Interviewer: The target is UPF0102 protein TWT_455 from Tropheryma whipplei: MTHDVSKYALGRIAEDKACDYLSVNGYIVLDRNWYCRFGELDIIARKNGVIVAVEVKGGKRNADYPICNITVKKLSKLTFLLKAWLHENKLNEFCIDLRIDAISVTFIPELQIRHFVGIL

The starting binder is a nanobody: QVQLVETGGGLVQAGGSLRLSCATSGFIFGFYIEGWYRQAPGKERELVASITSRGVINYADSVKGRFTISRDNAKNTISLEMNSLKPDDTAVYYCNIDILGQTPGTNWGQGTQVTVSS

This is the structural model for those sequences.
Amino acid sequence: MTHDVSKYALGRIAEDKACDYLSVNGYIVLDRNWYCRFGELDIIARKNGVIVAVEVKGGKRNADYPICNITVKKLSKLTFLLKAWLHENKLNEFCIDLRIDAISVTFIPELQIRHFVGIL
Amino acid sequence: QVQLVETGGGLVQAGGSLRLSCATSGFIFGFYIEGWYRQAPGKERELVASITSRGVINYADSVKGRFTISRDNAKNTISLEMNSLKPDDTAVYYCNIDILGQTPGTNWGQGTQVTVSS
């Protein structure tokens, strides 16, 4: 497996694992890999009337700790993109609770999924 | 107004297969989630499988690898292919459409009984 192919495979596996984790935890995954001219969202999901954009970070080793911080700038961009997704789907952001989450997925020594709810 | 009609339930032995179908009619505006739910006696109704208007599929852990949801846009139907059935799969199966931005739980079919005997 080439380095570039392994990176794409790891990222796709991490996103699939994040979707499985969300489903087990009562979320319904609404959309994946959505993009517009301003950027992209990895996962959009719903639970208990809240629509959540979930940023996924994959890493090879658990010690790599692939999600340390999402900057205020990145958080603002993700929030803007989630509102754009709502508008594309004719949804009123003033009537819907929104949230940004992160999920990190690492594989070695064993599969580890960490869900950061409502990242600040 | 959306109308839902389920078919395909019945009695089957453990290890057997069934295919449920849900015909939908009427206009759906916006983002929606079509799904199969089930309710066994004495239990709460639970999601089995869903497919969104963007084509994203969700499965309950208990049915992954055994059940397959699909949509046929030409026939306005969603289907649930159920394989390797277990007695624990015995329930009334309901088709549902959840339209985001509207009150949930208002677009249900009448249900179809699935009974899995040993």
């Amino acid at each position: 497996m080439t380095h570039d192919v392994s990176k794409y495979a790891l990222g796709r596996i991490a996103e699939d694992k994040a979707c499985d984790y969300l489903s087990v935890n009562g979320y319904i995954v609404l959309d994946r890999n959505w993009y517009c001219r301003f950027g992209e969202l990895d996962i959009i999901a719903r639970k208990n009337g809240v629509i959540v954009a979930v940023e996924v970070k994959g890493g090879k080793r658990n010690a790599d700790y692939p999600i340390c911080n999402i900057t205020v700038k990145k958080l603002s961009k993700l929030t803007f993109l989630l509102k754009a997704w709502l508008h594309e789907n004719k949804l009123n952001e003033f009537c819907i609770d929104l949230r940004i989450d992160a999920i990190s997925v690492t594989f070695i020594p064993e599969l580890q999924i960490r869900h950061f709810v409502g990242i600040l | 107004q959306v109308q839902l009609v389920e078919t395909g339930g019945g009695l089957v032995q453990a290890g057997g297969s069934l295919r449920l179908s849900c015909a939908t009619s009427g206009f759906i505006f916006g983002f929606y989630i079509e799904g199969w739910y089930r309710q066994a006696p004495g239990k709460e109704r639970e999601l089995v499988a869903s497919i969104t208007s963007r084509g994203v599929i969700n499965y309950a852990d208990s049915v992954k690898g055994r059940f397959t949801i699909s949509r046929d846009n030409a026939k306005n139907t969603i289907s649930l292919e159920m394989n390797s059935l277990k007695p624990d799969d015995t329930a009334v199966y309901y088709c549902n459409i959840d339209i985001l931005g509207q009150t949930p739980g208002t677009n249900w079919g009448q249900g179809t009984q699935v009974t899995v005997s040993s």

How does it sit?

Designer: These structures and binding outcomes all come from prediction, and none is measured. Numbering runs sequentially along each chain, without an antibody scheme. The nanobody covers a target strand running from Ile28 to Asp31. Its Phe31 and Ile33 in CDR1, Thr52 and Val56 in CDR2, and Leu100 in CDR3 gather around target Leu30. Binder Arg54, Asp98 and framework Lys64 form salt bridges with target Asp31, Arg46 and Asp20, respectively.

Interviewer: Take T52F/V56M/L100Q. What do the original residues touch?

Designer: Thr52 rests on target Leu30 and hydrogen-bonds to its backbone, Val56 lies along target Val29 to Asp31, and Leu100 meets target Leu30, Arg46 and Leu91. Predicted affinity falls sharply, and no reliable pose emerges. Phenylalanine may crowd the strand, though the mutations cannot be separated.

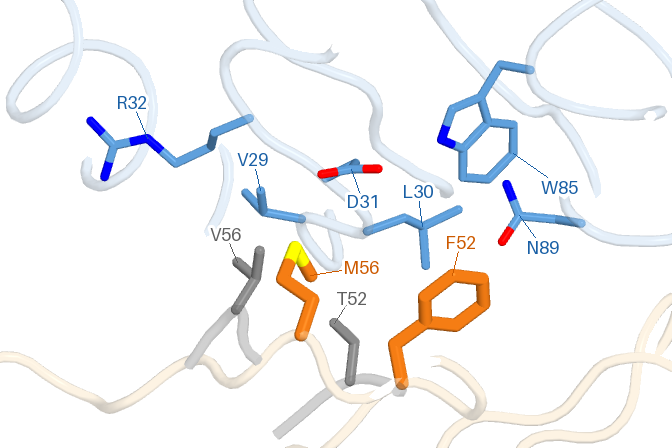
V56M and T52F near target Val29, Leu30 and Asp31, with old side chains gray, new ones orange and target residues blue. The close-ups each come from a single predicted structure, whose polar contacts are dashed; only those that persist from model to model count as bonds in the text.

Interviewer: What about T52Y/R54H/L100E?

Designer: This changes Thr52 and Leu100 again, plus Arg54, the partner of target Asp31. The calculation strongly disfavors it and cannot place the nanobody with confidence. A ring at 52 may again be too bulky, and glutamate may dislike the leucines nearby.

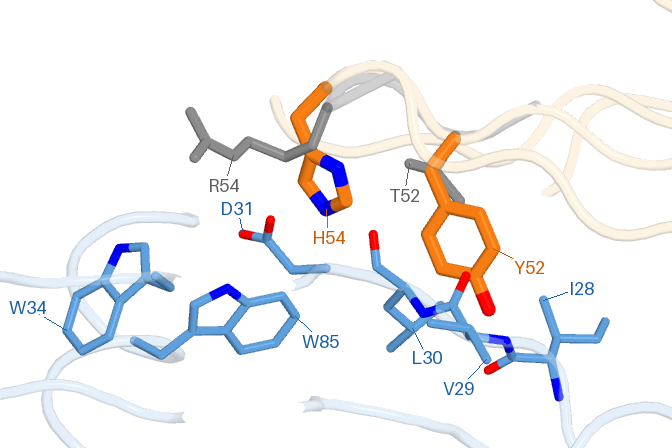
R54H and T52Y, laid onto the earlier pose, near target Leu30 and Asp31.

Interviewer: And F31L/I33S/S50H?

Designer: Phe31 contacts target Leu30, Trp85 and Asn89, Ile33 covers target Ile28 and Leu30, and Ser50 grazes that Ile28. Predicted affinity drops steeply, leaving the pose uncertain. Shrinking both CDR1 side chains probably strips away hydrophobic contact.

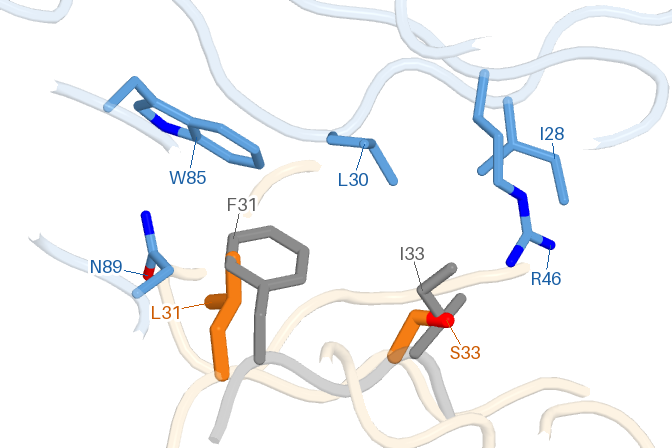
F31L and I33S, laid onto the earlier pose, near target Ile28, Leu30 and Trp85.

Interviewer: How does F29Y/R54I/Y59L fare?

Designer: Phe29 and Tyr59 have no lasting target contact, while Arg54 has its salt bridge. The mutant is favored by the calculation and becomes the best design so far. Tyr29 brushes target Lys90, Ile54 rests against target Asp31, and Leu59 makes no stable contact. The salt bridge goes, as do Thr52's hydrogen bond and Val56's contact with target Asp31. The contacts do not explain the gain, but that bridge appears dispensable.

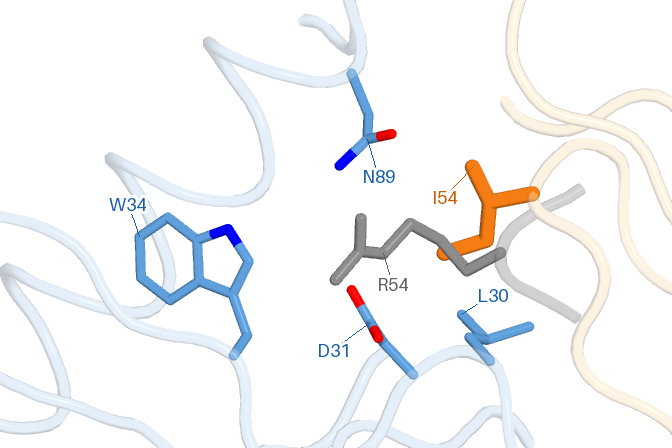
R54I near target Leu30 and Asp31.

Interviewer: From there, what does S50G/I54L/G101N do?

Designer: Ser50 skims target Ile28, Ile54 leans on target Asp31, and Gly101 lightly meets target Leu91 and Ile96. Predicted affinity rises, making this the best design so far. Gly50 has no persistent contact, Leu54 stays against target Asp31, and Asn101 settles on target Leu91, which Leu100 releases. Gaining a side chain at 101 may help, but no mutation can be credited alone.

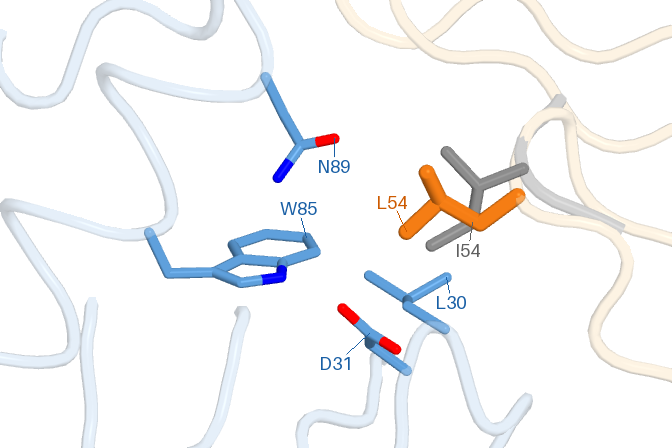
I54L near target Leu30 and Asp31.

Interviewer: With those carried forward, what about Y29G/F31T/N58S?

Designer: In this design, Tyr29 lies against target Lys90, and Phe31 reaches target Leu30, Trp85, Asn89 and Leu91. Asn58 contacts target Ile28 and Val29, hydrogen-bonding to the latter's backbone. The mutant is heavily disfavored by the calculation, with no dependable pose. Losing both rings and shortening residue 58 plausibly removes too much contact.

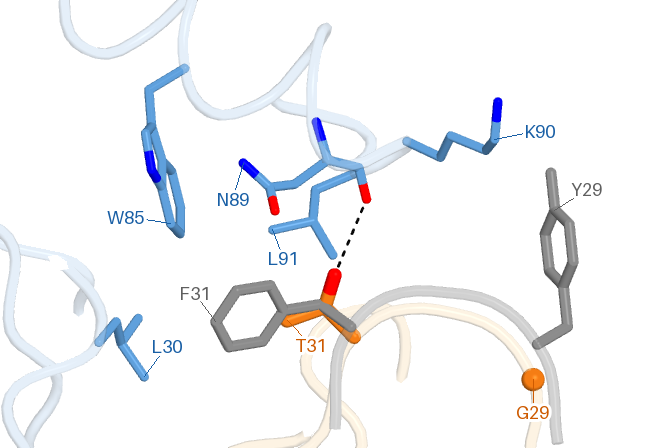
F31T and Y29G near target Trp85, Asn89 and Lys90.

Interviewer: Suppose the mutations are L54F/V56G/L100F.

Designer: Leu54 touches target Asp31, Val56 covers target Val29 and Leu30, and Leu100 lies along target Arg46. Predicted affinity falls far, and the placement is unresolved. Glycine would uncover the strand, while the rings may fit poorly.

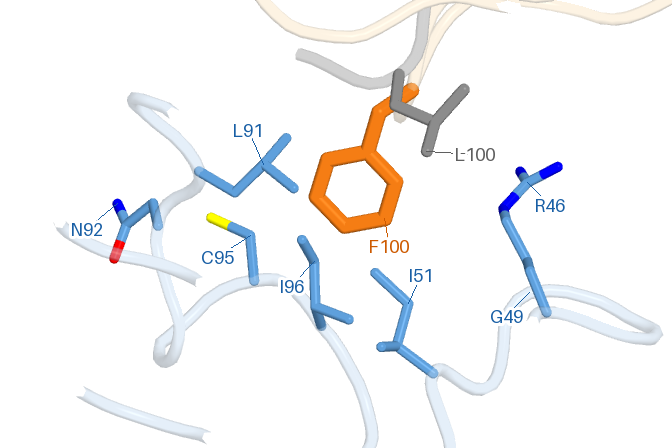
L100F, laid onto the earlier pose, near target Arg46, Ile51 and Leu91.

Interviewer: And L54S/D98N/L100I?

Designer: Leu54 meets target Asp31, while Asp98 and Leu100 both engage target Arg46. The calculation disfavors this by a wide margin and yields no trustworthy pose. Asparagine resembles aspartate but lacks its charge, so losing the salt bridge is one suspect.

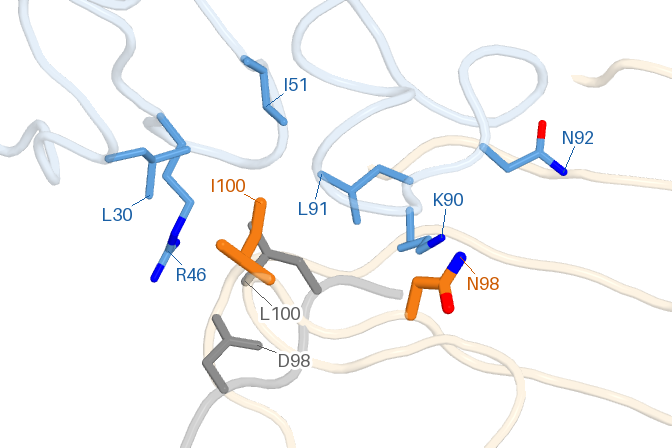
L100I and D98N near target Arg46, Ile51 and Leu91.

Interviewer: What happens with G30K/L54F/N58D?

Designer: Gly30 grazes target Lys90, Leu54 touches target Asp31, and Asn58 bonds to the backbone of target Val29. There is a large fall in predicted affinity, without a credible pose. The new lysine may repel target Lys90, and aspartate cannot donate a hydrogen bond as asparagine can.

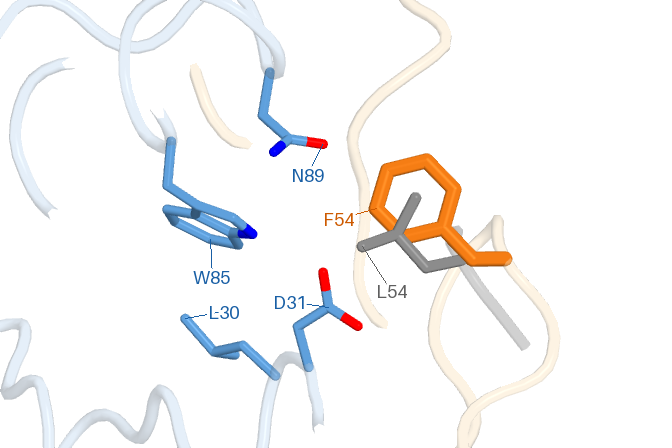
L54F, laid onto the earlier pose, near target Leu30 and Asp31.

Interviewer: How about Y29S/L54R/L100I?

Designer: The outgoing residues contact target Lys90, Asp31 and Arg46, respectively. Predicted affinity falls. Ser29 loses its contact, yet Arg54 forms salt bridges with target Asp31 and Glu88, Ile100 meets target Leu30, Arg46, Ile51 and Leu91, and Thr52 regains its hydrogen bond. Asn101 shifts from target Leu91 to Ile96. Losing the Lys90 and Leu91 contacts at 29 and 101 may outweigh the additions, and exposed salt bridges often contribute little because water competes.

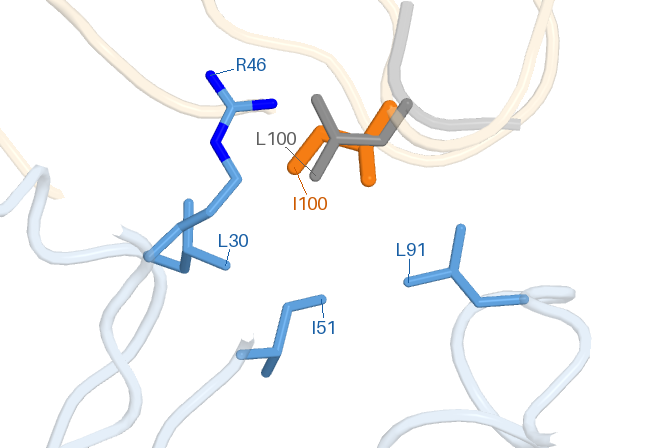
L100I near target Leu30, Arg46, Ile51 and Leu91.

Interviewer: What does Y29W/G30R/D98E give?

Designer: Tyr29 rests on target Lys90, Gly30 skims it, and Asp98 pairs with target Arg46. The mutant is strongly disfavored by the calculation. Trp29 only brushes the lysine, Arg30 finds no regular partner, and Glu98 keeps the salt bridge. Binder Leu100 and Asn101 even add contacts with target Leu91 and Ile96, so contacts hardly explain a drop this large. The loop may prefer glycine's flexibility at 30.

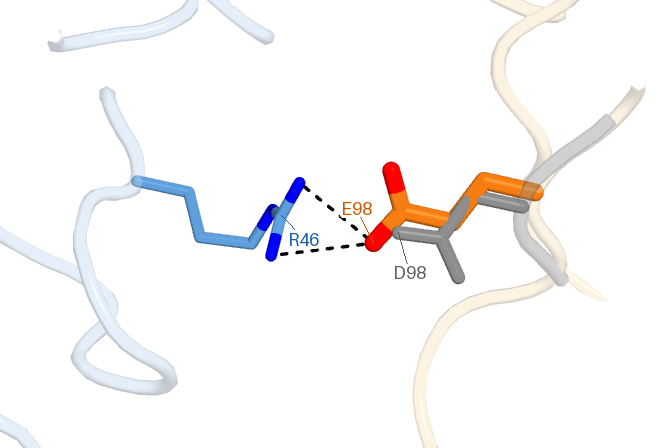
D98E beside target Arg46.

Interviewer: Consider G30S/I33F/N58L.

Designer: Gly30 is near target Lys90, Ile33 covers target Ile28 and Leu30, and Asn58 bonds to target Val29. Predicted affinity plunges, and no convincing pose appears. Leucine's side chain cannot make that hydrogen bond, and phenylalanine may overfill the space at 33.

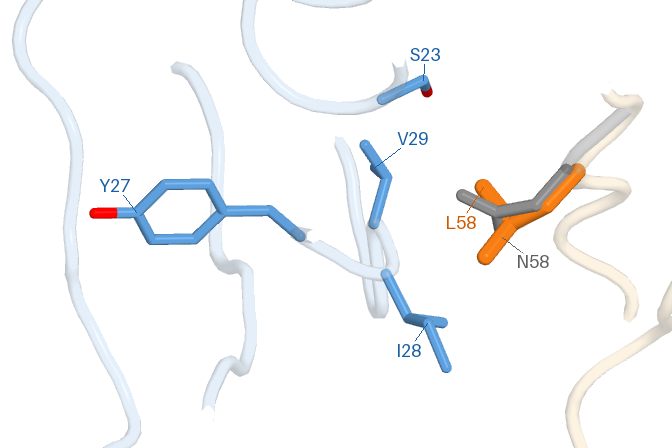
N58L, laid onto the earlier pose, near target Ile28 and Val29.

Interviewer: And F31G/L54G/N58S?

Designer: Phe31 sits among target Leu30, Trp85, Asn89 and Leu91, with Leu54 at target Asp31 and Asn58 at target Val29. The calculation disfavors the mutant. Gly31 makes a backbone-to-backbone hydrogen bond with target Asn89, Gly54 grazes the strand, and Ser58 loses touch. Thr52 recovers its hydrogen bond, but binder Lys64, Leu100 and Asn101 release target Asp20, Arg46 and Leu91. The new bonds apparently cannot replace the lost side-chain contacts, although a pose survives without Phe31 or Asn58.

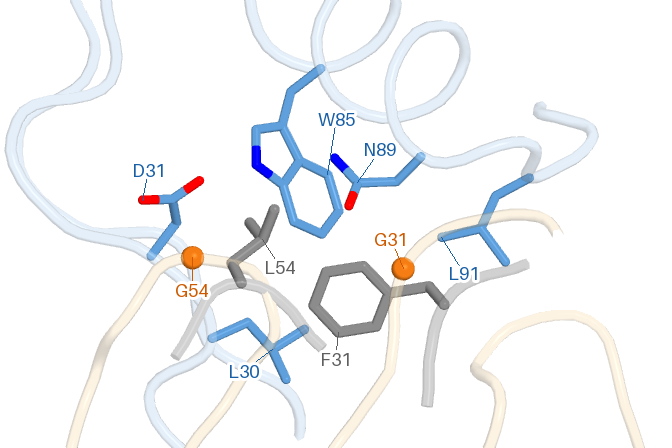
F31G and L54G near target Leu30, Asp31, Trp85 and Asn89.

Interviewer: What about V56L/D98G/L100Y?

Designer: Val56 covers target Val29 and Leu30, and the other two hold target Arg46. Predicted affinity is far lower, with the docking left uncertain. Glycine removes the salt bridge, and the larger neighbors of the strand and arginine may not fit.

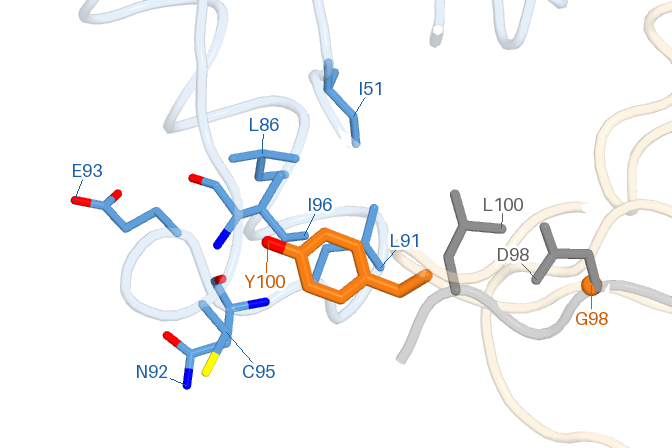
L100Y and D98G, laid onto the earlier pose, near target Ile51 and Leu91.

Interviewer: How does I33M/V56M/N101W compare?

Designer: Ile33 spans target Ile28 and Leu30, Val56 meets target Val29 and Leu30, and Asn101 touches target Leu91. This is sharply disfavored by the calculation. Met33 keeps only target Ile28, Met56 shifts to target Leu30 and Arg32, and Trp101 stays on target Leu91. Thr52 also loses target Leu30. Flexible methionines probably enclose that leucine less snugly than the branched originals.

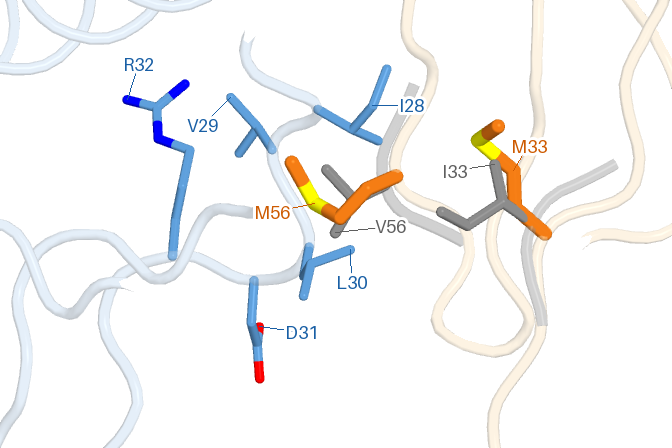
V56M and I33M along the target from Ile28 to Arg32.

Interviewer: And F31Y/L54W/N101Y?

Designer: Phe31 lies between target Leu30 and Trp85, Leu54 at target Asp31, and Asn101 at target Leu91. Predicted affinity falls steeply, and the pose cannot be trusted. All three side chains grow, so crowding is plausible.

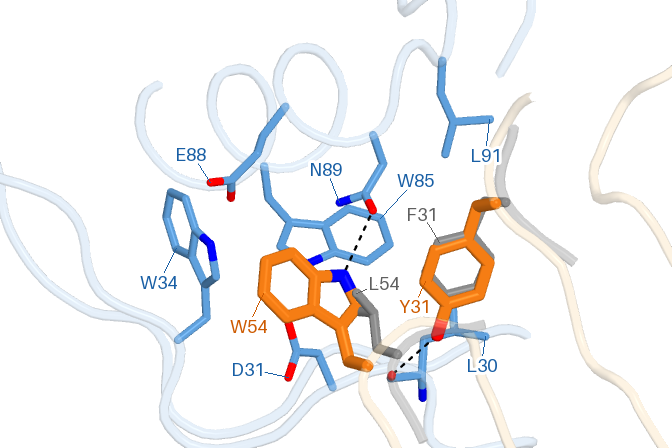
F31Y and L54W near target Leu30, Asp31, Trp85 and Asn89.

Interviewer: What does V56W/D98G/N101H do?

Designer: It replaces residues touching target Val29 and Leu30, Arg46, and Leu91, respectively. The calculation weighs heavily against it and settles on no firm pose. Bulk against the strand and the missing salt bridge could each contribute.

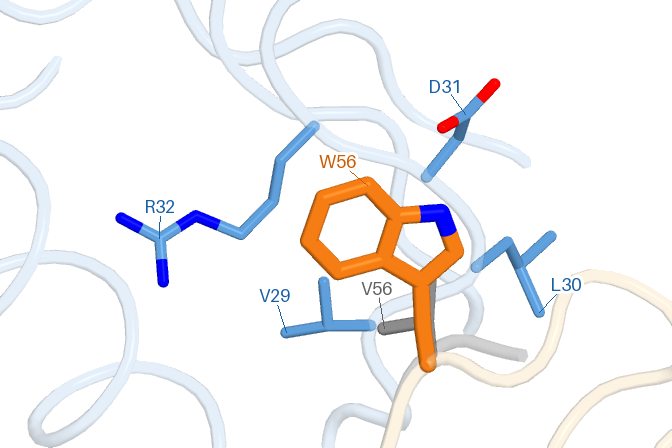
V56W, laid onto the earlier pose, near target Val29, Leu30 and Arg32.

Interviewer: And Y29T/T52I/L54M?

Designer: These residues rest on target Lys90, Leu30 and Asp31, respectively. Predicted affinity drops greatly, with no reliable placement. Even isoleucine may be too large or too nonpolar at 52, though losing Tyr29 could also matter.

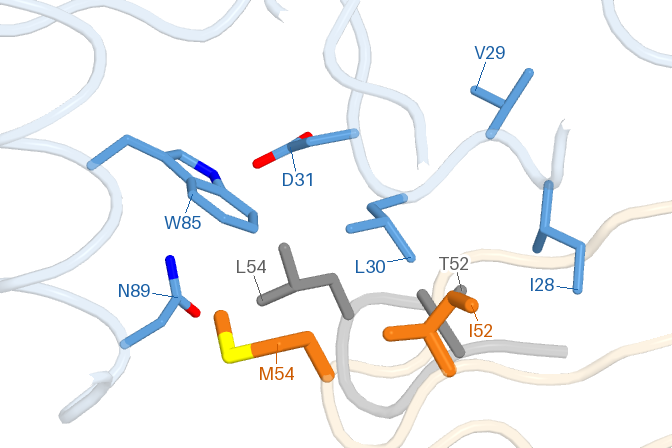
T52I and L54M near target Leu30 and Asp31.

Interviewer: Which design comes out best overall?

Designer: The one carrying F29Y/S50G/R54L/Y59L/G101N, which has a confidently modelled interface and higher predicted affinity than the start: QVQLVETGGGLVQAGGSLRLSCATSGFIYGFYIEGWYRQAPGKERELVAGITSLGVINLADSVKGRFTISRDNAKNTISLEMNSLKPDDTAVYYCNIDILNQTPGTNWGQGTQVTVSS

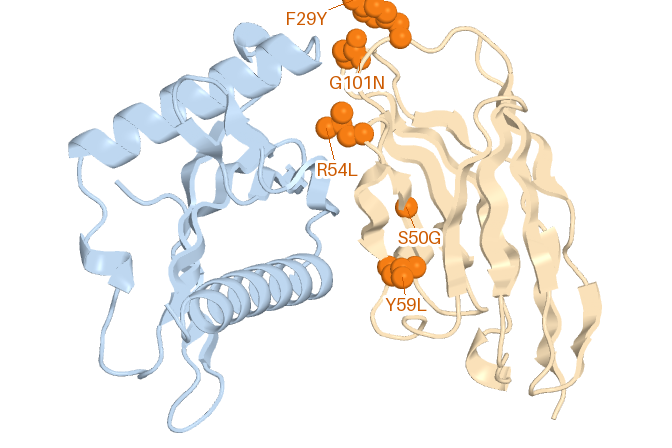
The whole final complex, with the target pale blue, the binder pale orange and side chains that differ from the start as orange spheres.

Interviewer: What does this target want from a binder?

Designer: The predictions favor a close, mostly hydrophobic fit around target Ile28 and Leu30. On the binder, that means an aromatic Phe31, compact branched Ile33, Thr52 and Val56, and framework Leu47 against target Ile28. Asn58 supplies an amide for the backbone of target Val29. Acidic Asp98 and aliphatic Leu100 engage target Arg46, while basic Lys64 pairs with target Asp20.

At the rim, the predictions favor Tyr29 against target Lys90, Asn101 against target Leu91, and a medium aliphatic residue at 54, where a salt bridge seems unnecessary. They disfavor mutants that enlarge 52 or 56, replace Gly30, Phe31, Ile33 or Asn58, put rings at 54 or 100, or remove the charge at 98. Because every mutant combines mutations, these preferences are inferences about each position.